The target is a bacterial N-acetyltransferase of the GNAT superfamily. The site centres on its N-terminal strand and the neighbouring helices and loops, where a 70-residue minibinder docks. All structures and binding effects here are computed, and none of the binders has been made or assayed.

Target sequence: MVFFREAEADDFVDVMRLYRQLQPGDPVLSDGSDVAAFARILESPGLQLFVLEADGAVVATAYLNVIPNLTRSASPYGVIENVVVEESLRGAGLGRRVMAGALRAAWDSGCYKVMLMTGSRDPATHAFYRACGFSPDAKTAYLARP

Starting binder: MKLTDEEIVALAERMVKVIRSNNRSPSQERRKFFELGDEDDVVSFSISVENVGPDELVAAIRDFLAEENR

The two are predicted to dock like this:
């Protein structure tokens, strides 16, 4: 039985374990800024950090941002970031499951659209997002860096 | 989906834990979204965070399960 839910305070270590698989080059932080950012996410209504729990273990996560908006009859929109499945459990549909839950949560929040971006050129990644219902040619992304 | 009374209570307790982790800025966050089940039998719950207690969540879970069967 799989439980789709927002992260709770006790999930910090497990979420960071998954994020290290997503971004293995990120430095280990010792100043507590990641703990503080996690707490800020949990306190913020539109920042919906979801996990999948299977047999008491956190096995996948997706980070939905529900963003207030004044156009489209004041309908919010969503942005999904940081999708990751426990490496040893990939290929068993958990990625589609966590994304489907995040999309349904976005629709429940009144979002008129949900967007994501990827820099990946891996065809399997793009096939995965298309299977989740995303269209790659709906918009053009522009990125700026400091 | 069909849950026993014990399973409904257990689910409510887990939902309370999630809601209370997020309840530090509660006035504008009105609902939390949950799903339970495997790929072929998934039930979605949109739970109001107003008056959050185990008894209120048990009642809400029962209402969602009854509506899902309609």
């Amino acid at each position: 039985m799989v439980f789709f839910r927002e992260a709770e305070a006790d999930d910090f270590v497990d979420v960071m374990r998954l994020y290290r698989q997503l971004q293995p080059g990120d430095p280990v932080l010792s100043d507590g800024s990641d703990v503080a950012a996690f707490a800020r996410i949990l306190e913020s209504p539109g920042l919906q950090l979801f996990v999948l729990e299977a047999d008491g273990a956190v096995v996948a996560t997706a980070y939905l941002n529900v963003i207030p908006n004044l156009t489209r009859s004041a309908s919010p929109y969503g942005v999904i970031e940081n999708v990751v499945v426990e490496e040893s459990l990939r290929g068993a549909g958990l990625g589609r499951r966590v994304m489907a839950g995040a999309l349904r949560a976005a629709w429940d929040s009144g979002c008129y659209k949900v967007m994501l971006m990827t820099g990946s050129r891996d065809p399997a990644t793009h096939a995965f997002y298309r299977a989740c219902g995303f269209s790659p040619d709906a918009k053009t992304a522009y990125l700026a860096r400091p | 989906m069909k849950l026993t009374d014990e399973e409904i209570v257990a689910l409510a307790e887990r939902m309370v834990k999630v809601i209370r982790s997020n309840n530090r800025s509660p006035s504008q966050e009105r609902r939390k979204f949950f799903e339970l089940g495997d790929e072929d039998d998934v039930v979605s719950f949109s739970i109001s965070v107003e008056n959050v207690g185990p008894d209120e969540l048990v009642a809400a879970i029962r209402d969602f399960l009854a509506e899902e069967n309609r």

The binder's first strand pairs with the target's through backbone hydrogen bonds, from E35 to target F4 and from G37 to target V2. Its first helix lies over target F3, R5, E6 and E8. Each step changes binder residues in the parent, the best design so far, and is judged against it.

## Step 1: L36I

L36, in the binder's first strand, rests against target M1 and F3. With isoleucine there, the design ranks about level with the parent, which is retained. I36 keeps target F3 but loses M1, while binder M15 also reaches F3 and binder E35 loses its salt bridge to target R97. Either aliphatic side chain seems able to cover the aromatic ring.

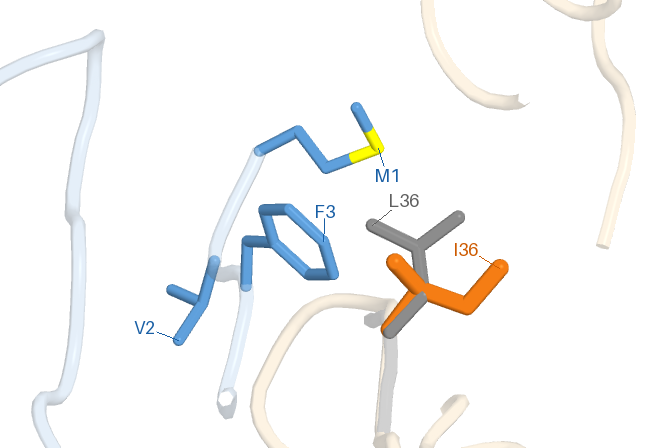
L36I beside target M1, V2 and F3, with the old side chain gray, the new one orange and target residues blue. In every panel, a dashed line is a polar contact in that particular model; the description keeps to bonds found in a majority of the models.

## Step 2: K17V+N22Y

K17, in the first helix, forms salt bridges with target E8 and D10, and loop residue N22 touches target L42. The variant comes out behind in the prediction and is dropped. V17 still meets target E8 but cannot pair with its charge, and Y22 lies against target P45. The lost salt bridges are a plausible cost, although neither change is tested alone.

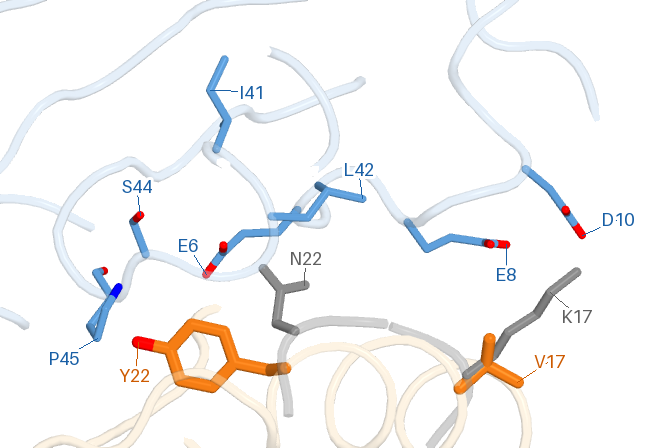
K17V+N22Y, with target residues including E8, D10, L42 and P45.

## Step 3: N22S+L36Q

In the parent, N22 contacts target L42, and L36 contacts target M1 and F3. Together these changes are predicted to destabilize the complex severely. No reliable binding geometry emerges, so new contacts cannot be assigned. A polar amide facing target F3 is one suspect, but this step cannot separate it from the loop change.

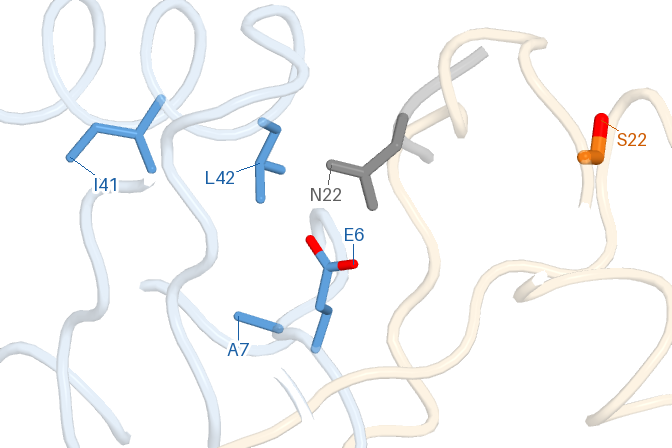
N22S overlaid on the parent's pose, with target E6, A7, I41 and L42.

## Step 4: L36Q

Here the only change is glutamine for the leucine covering target M1 and F3. The design ranks far lower and cannot be placed on the target with confidence. L36Q is thus sufficient for a loss like that in step 3. Since isoleucine is tolerated, the position appears to need a hydrophobic side chain.

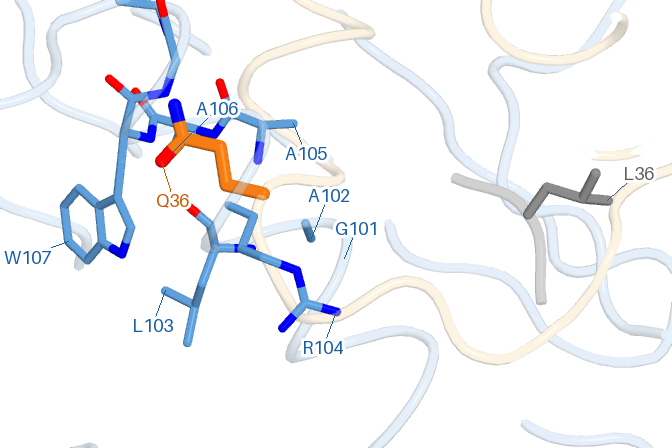
L36Q overlaid on the parent's pose, with target residues G101 through S109 drawn.

## Step 5: E35D

Besides pairing with the backbone of target F4, binder E35 leans on target F4 and R104 and forms salt bridges with R97 and R104. Aspartate is expected to reduce affinity sharply, and its binding mode is unresolved. It keeps the charge but is one methylene shorter and less suited to strands, so reach or backbone preference may matter.

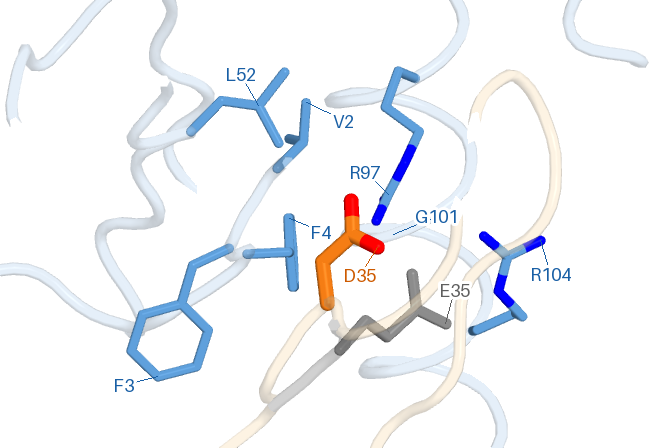
E35D overlaid on the parent's pose, with target residues including F4, R97 and R104.

## Step 6: S21T+E35Q

S21, in the first helix, touches target E8 and hydrogen-bonds to the backbone of A9, while binder E35 engages target R97 and R104. This pair ranks lower than the parent. T21 contacts target E8 and L42 without the hydrogen bond. Q35 preserves the strand pairing but forms neither salt bridge. Either loss of polar contacts could account for the result.

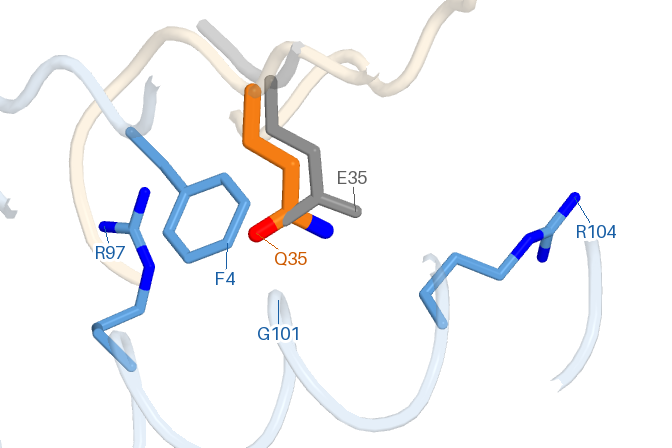
E35Q with target F4, R97, G101 and R104.

## Step 7: F33L+V42I

F33, in the first strand, sits among target F4, R104, A105 and D108, and V42, in the second strand, touches target R97. The variant comes out ahead in the prediction and becomes the parent. L33 keeps target F4, R104 and A105, and I42 stays on target R97. Contacts from binder positions 33 and 46 to target D108 disappear, as does the salt bridge from E35 to target R97. Leucine may fit more easily, or isoleucine may cover the arginine better, but the contacts do not settle the cause.

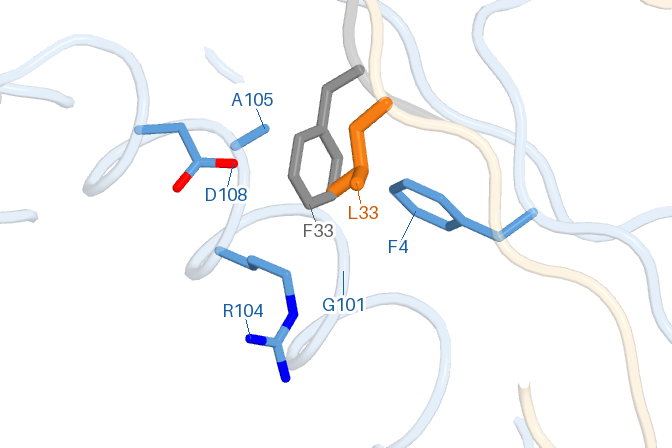
F33L with target F4, G101, R104, A105 and D108.

## Step 8: N22M+L33Q

In the new parent, N22 touches target E6 and hydrogen-bonds to the backbone of A7, while L33 meets target F4, R104 and A105. The prediction puts this variant far behind, with no dependable pose. Glutamine probably suits the largely nonpolar patch poorly, though methionine also gives up the polar side chain at position 22.

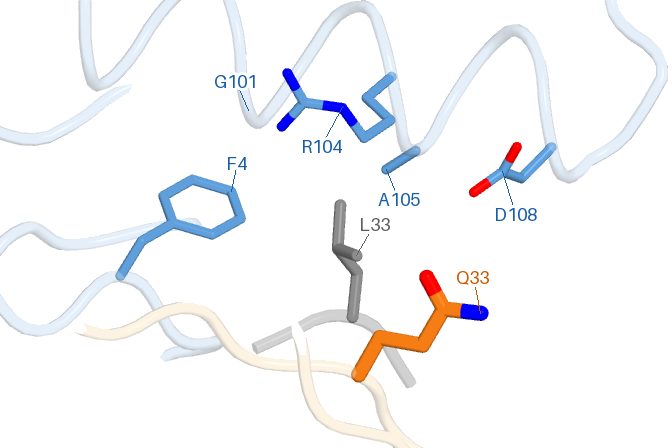
L33Q with target F4, G101, R104, A105 and D108.

## Step 9: I42D

Binder I42 lies against target R97. Aspartate at this position is predicted to destabilize the complex greatly, and its placement is uncertain. Although a carboxylate could in principle pair with arginine, both valine and isoleucine fare much better here. The position probably depends on nonpolar packing or on the strand preference of beta-branched residues.

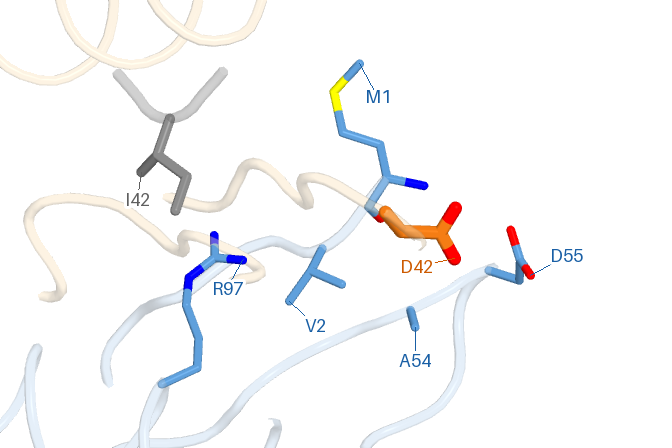
I42D overlaid on the parent's pose, with target M1, V2, A54, D55 and R97.

## Step 10: R14Q+G37N

R14, in the first helix, touches target F3 and forms a salt bridge with E53. The backbone of binder G37 hydrogen-bonds to target V2 and R97. A large reduction in affinity is expected, and no clear pose results. Glutamine removes a charge pair, and asparagine may crowd the paired strands, but their shares cannot be separated.

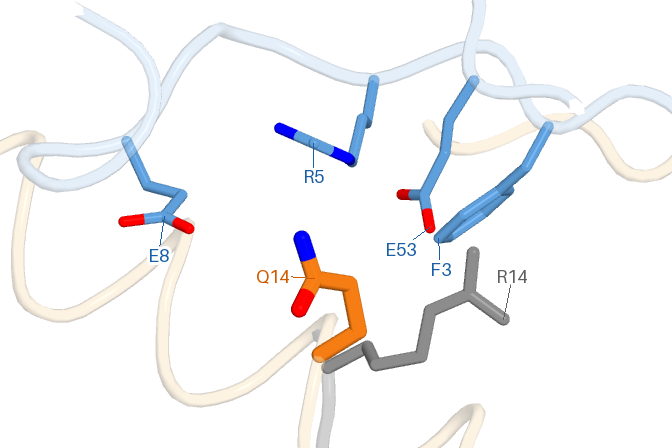
R14Q with target F3, R5, E8 and E53.

## Step 11: N23P

N23 lies in the loop after the first helix and has no persistent contact with the target. With proline, the design ranks far higher and is carried forward as the parent. P23 makes no lasting contact either, but its neighbours shift: binder R24 gains target P45, binder P26 gains target P45 and Q48, and binder R30 leaves P45. Proline restricts the backbone and likely holds the loop in a shape that fits this surface.

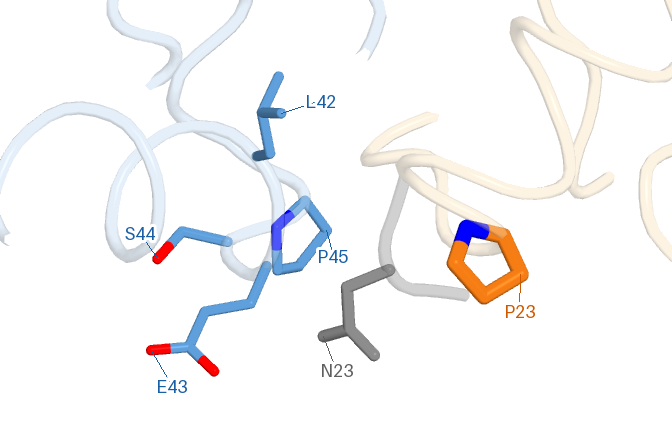
N23P with target L42, E43, S44 and P45.

## Step 12: F34W

F34, in the first strand, nestles against target F3 and R5. Tryptophan comes out far behind in the prediction, leaving the docking unresolved. Both residues are aromatic, so the likely problem is the larger ring system, which may not fit where the binder's helix and strand meet the target.

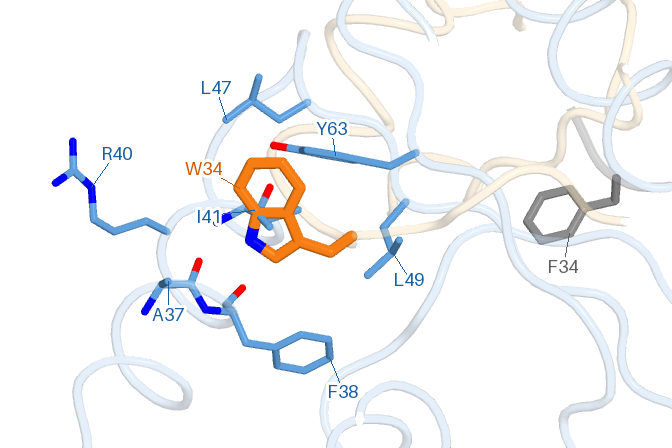
F34W overlaid on the parent's pose, with target residues including F38, I41, L47 and Y63 drawn.

## Step 13: V18T+E39G

V18, in the first helix, contacts target R5, E6 and E8, whereas binder loop residue E39 has no regular partner on the target. The changes are expected to reduce affinity and are not kept. T18 hydrogen-bonds to target E8 but loses R5, and binder S21 loses its bond to target A9. The new polar contacts may not repay these losses, or glycine may loosen its loop.

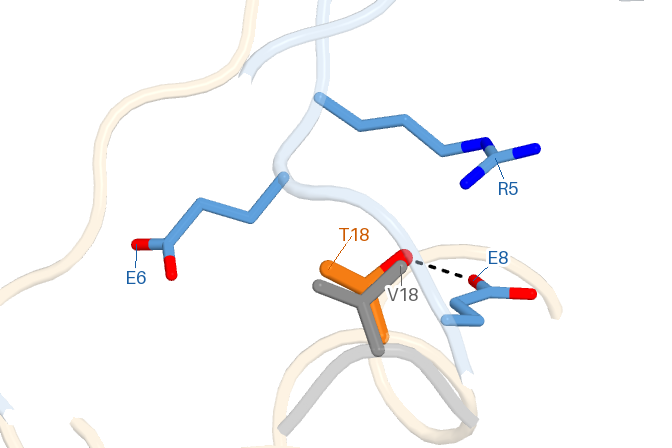
V18T with target R5, E6 and E8.

## Step 14: V18T+S44P

The same replacement of V18, over target R5, E6 and E8, now accompanies a change at S44, a second-strand residue that only grazes target R104. The variant ranks far lower and lacks a trustworthy pose. Because V18T also appears in the milder loss of step 13, suspicion falls on proline, which has no backbone NH and commonly disrupts sheets.

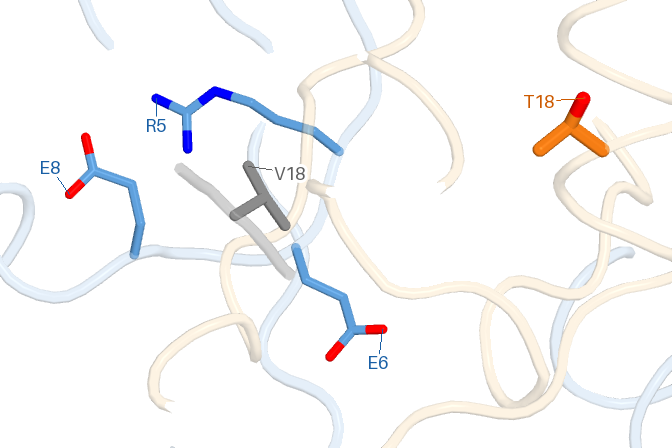
V18T overlaid on the parent's pose, with target R5, E6 and E8.

## Step 15: P26Q+S27L

Loop residue P26 fits against target P45, G46, Q48, V66 and S109, while binder S27 just brushes target D108 and S109. Replacing both is predicted to destabilize the complex strongly, and no well-defined arrangement remains. Losing the proline's packing and rigidity is a likely cause, although the bulkier leucine may contribute.

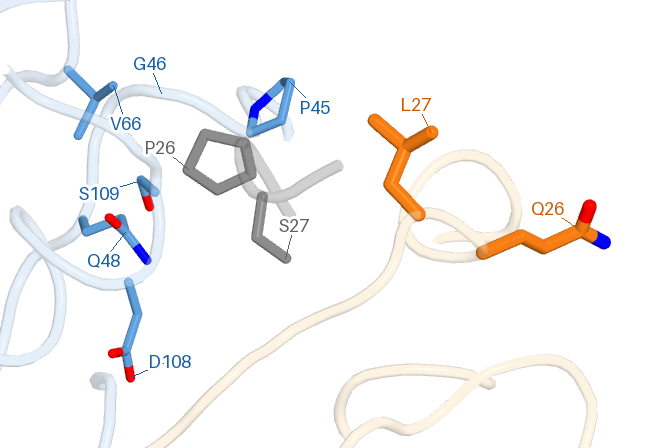
P26Q+S27L overlaid on the parent's pose, with target P45, G46, Q48, V66, D108 and S109.

## Step 16: Q28P+V52A

Q28 and V52 both lie in binder loops, and neither consistently touches the target. The pair is expected to enhance affinity, and this variant becomes the parent. P28 now rests on target S109, the binder's M1 meets the target's M1, and A52 stays out of the interface. Added packing and a stiffer loop could explain the gain, but an effect of V52A cannot be excluded.

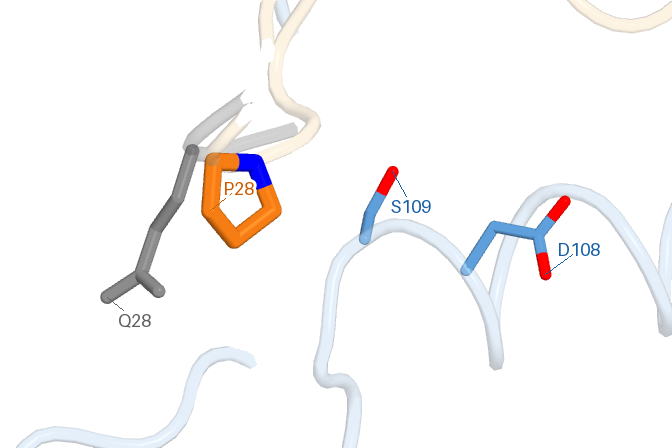
Q28P with target D108 and S109.

## Step 17: V18Y+N22A

V18 covers target R5, E6 and E8, and binder N22 now hydrogen-bonds to target E6 and touches L42. The design falls far behind in the prediction, without a credible binding mode. Tyrosine may be too large for the space under the helix, while alanine cannot make a side-chain hydrogen bond. Either could be responsible.

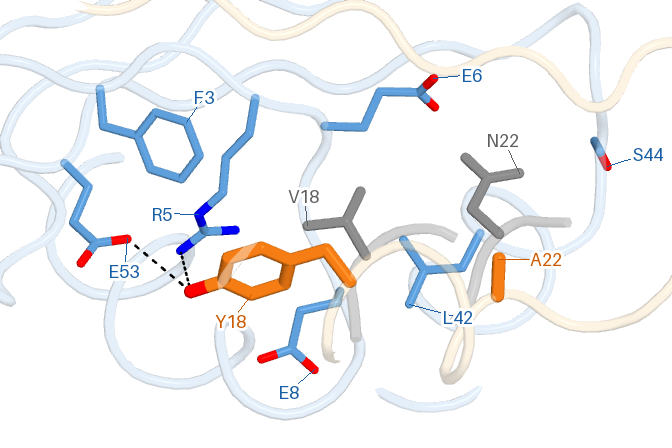
V18Y+N22A overlaid on the parent's pose, with target residues including R5, E6, E8 and L42.

## Step 18: L11I+L36A

L11, in the first helix, and L36 both contact target F3, and L36 also reaches target M1. This variant ranks far lower, with no reliable placement, so the parent stands. Alanine probably leaves target F3 poorly covered, consistent with steps 1 and 4. The beta-branched isoleucine could also disturb the helix.

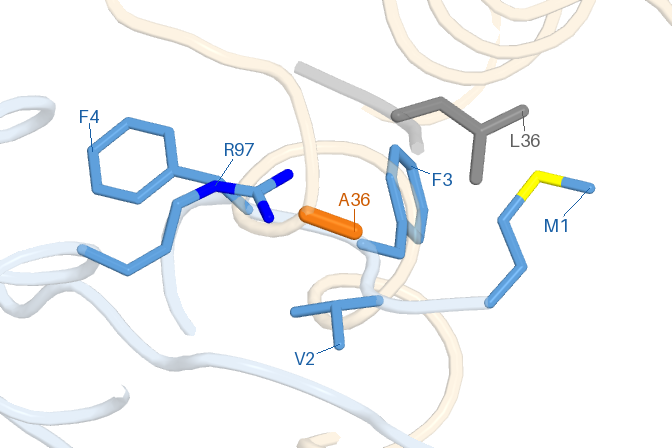
L36A overlaid on the parent's pose, with target M1, V2, F3, F4 and R97.

## Final design

The best design is the one from step 16. It carries N23P+Q28P+F33L+V42I+V52A, ranks far higher than the starting binder and has a confidently predicted interface.

Final binder: MKLTDEEIVALAERMVKVIRSNPRSPSPERRKLFELGDEDDIVSFSISVENAGPDELVAAIRDFLAEENR

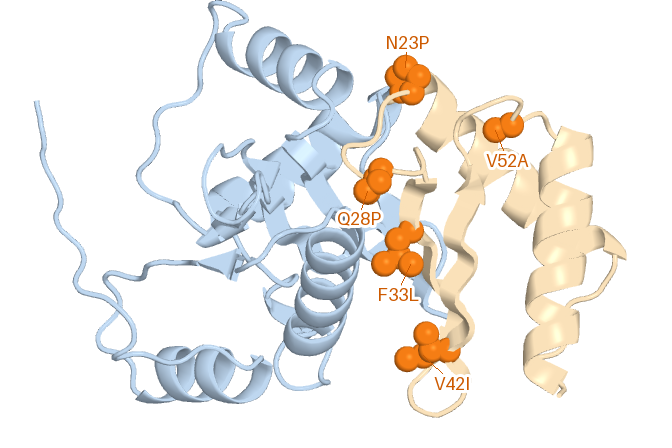
The whole final complex, with the target pale blue, the binder pale orange and side chains that differ from the start as orange spheres.

## What this target wants

The predictions favor a binder strand that pairs with target V2 and F4 through G37 and E35, surrounded by fitted hydrophobic side chains. Binder L11, F34 and leucine or isoleucine at 36 cover target F3. Binder L33 meets target F4 and A105, and a beta-branched nonpolar residue at 42 lies on target R97.

Around this core, the favored designs keep complementary charges: binder R14 and K17 face target E8, D10 and E53, binder K32 faces target E6, and glutamate at 35 reaches target R104. Its salt bridge to target R97 appears dispensable. These designs also keep a compact valine at 18 and hydrogen-bonding residues at 21 and 22. In the adjoining loop, prolines at 23, 26 and 28 accompany packing around target P45, Q48 and S109, and N23P is the only gain traced to a single change.

The predictions disfavor glutamine at 36, aspartate at 35 or 42, and tryptophan at 34, each tested alone. Paired changes suggest, less firmly, avoiding a polar residue at 33, alanine at 36, a polar or bulky residue at 18, proline in the second strand, and the loss of P26, G37 or the positive charges at 14 and 17.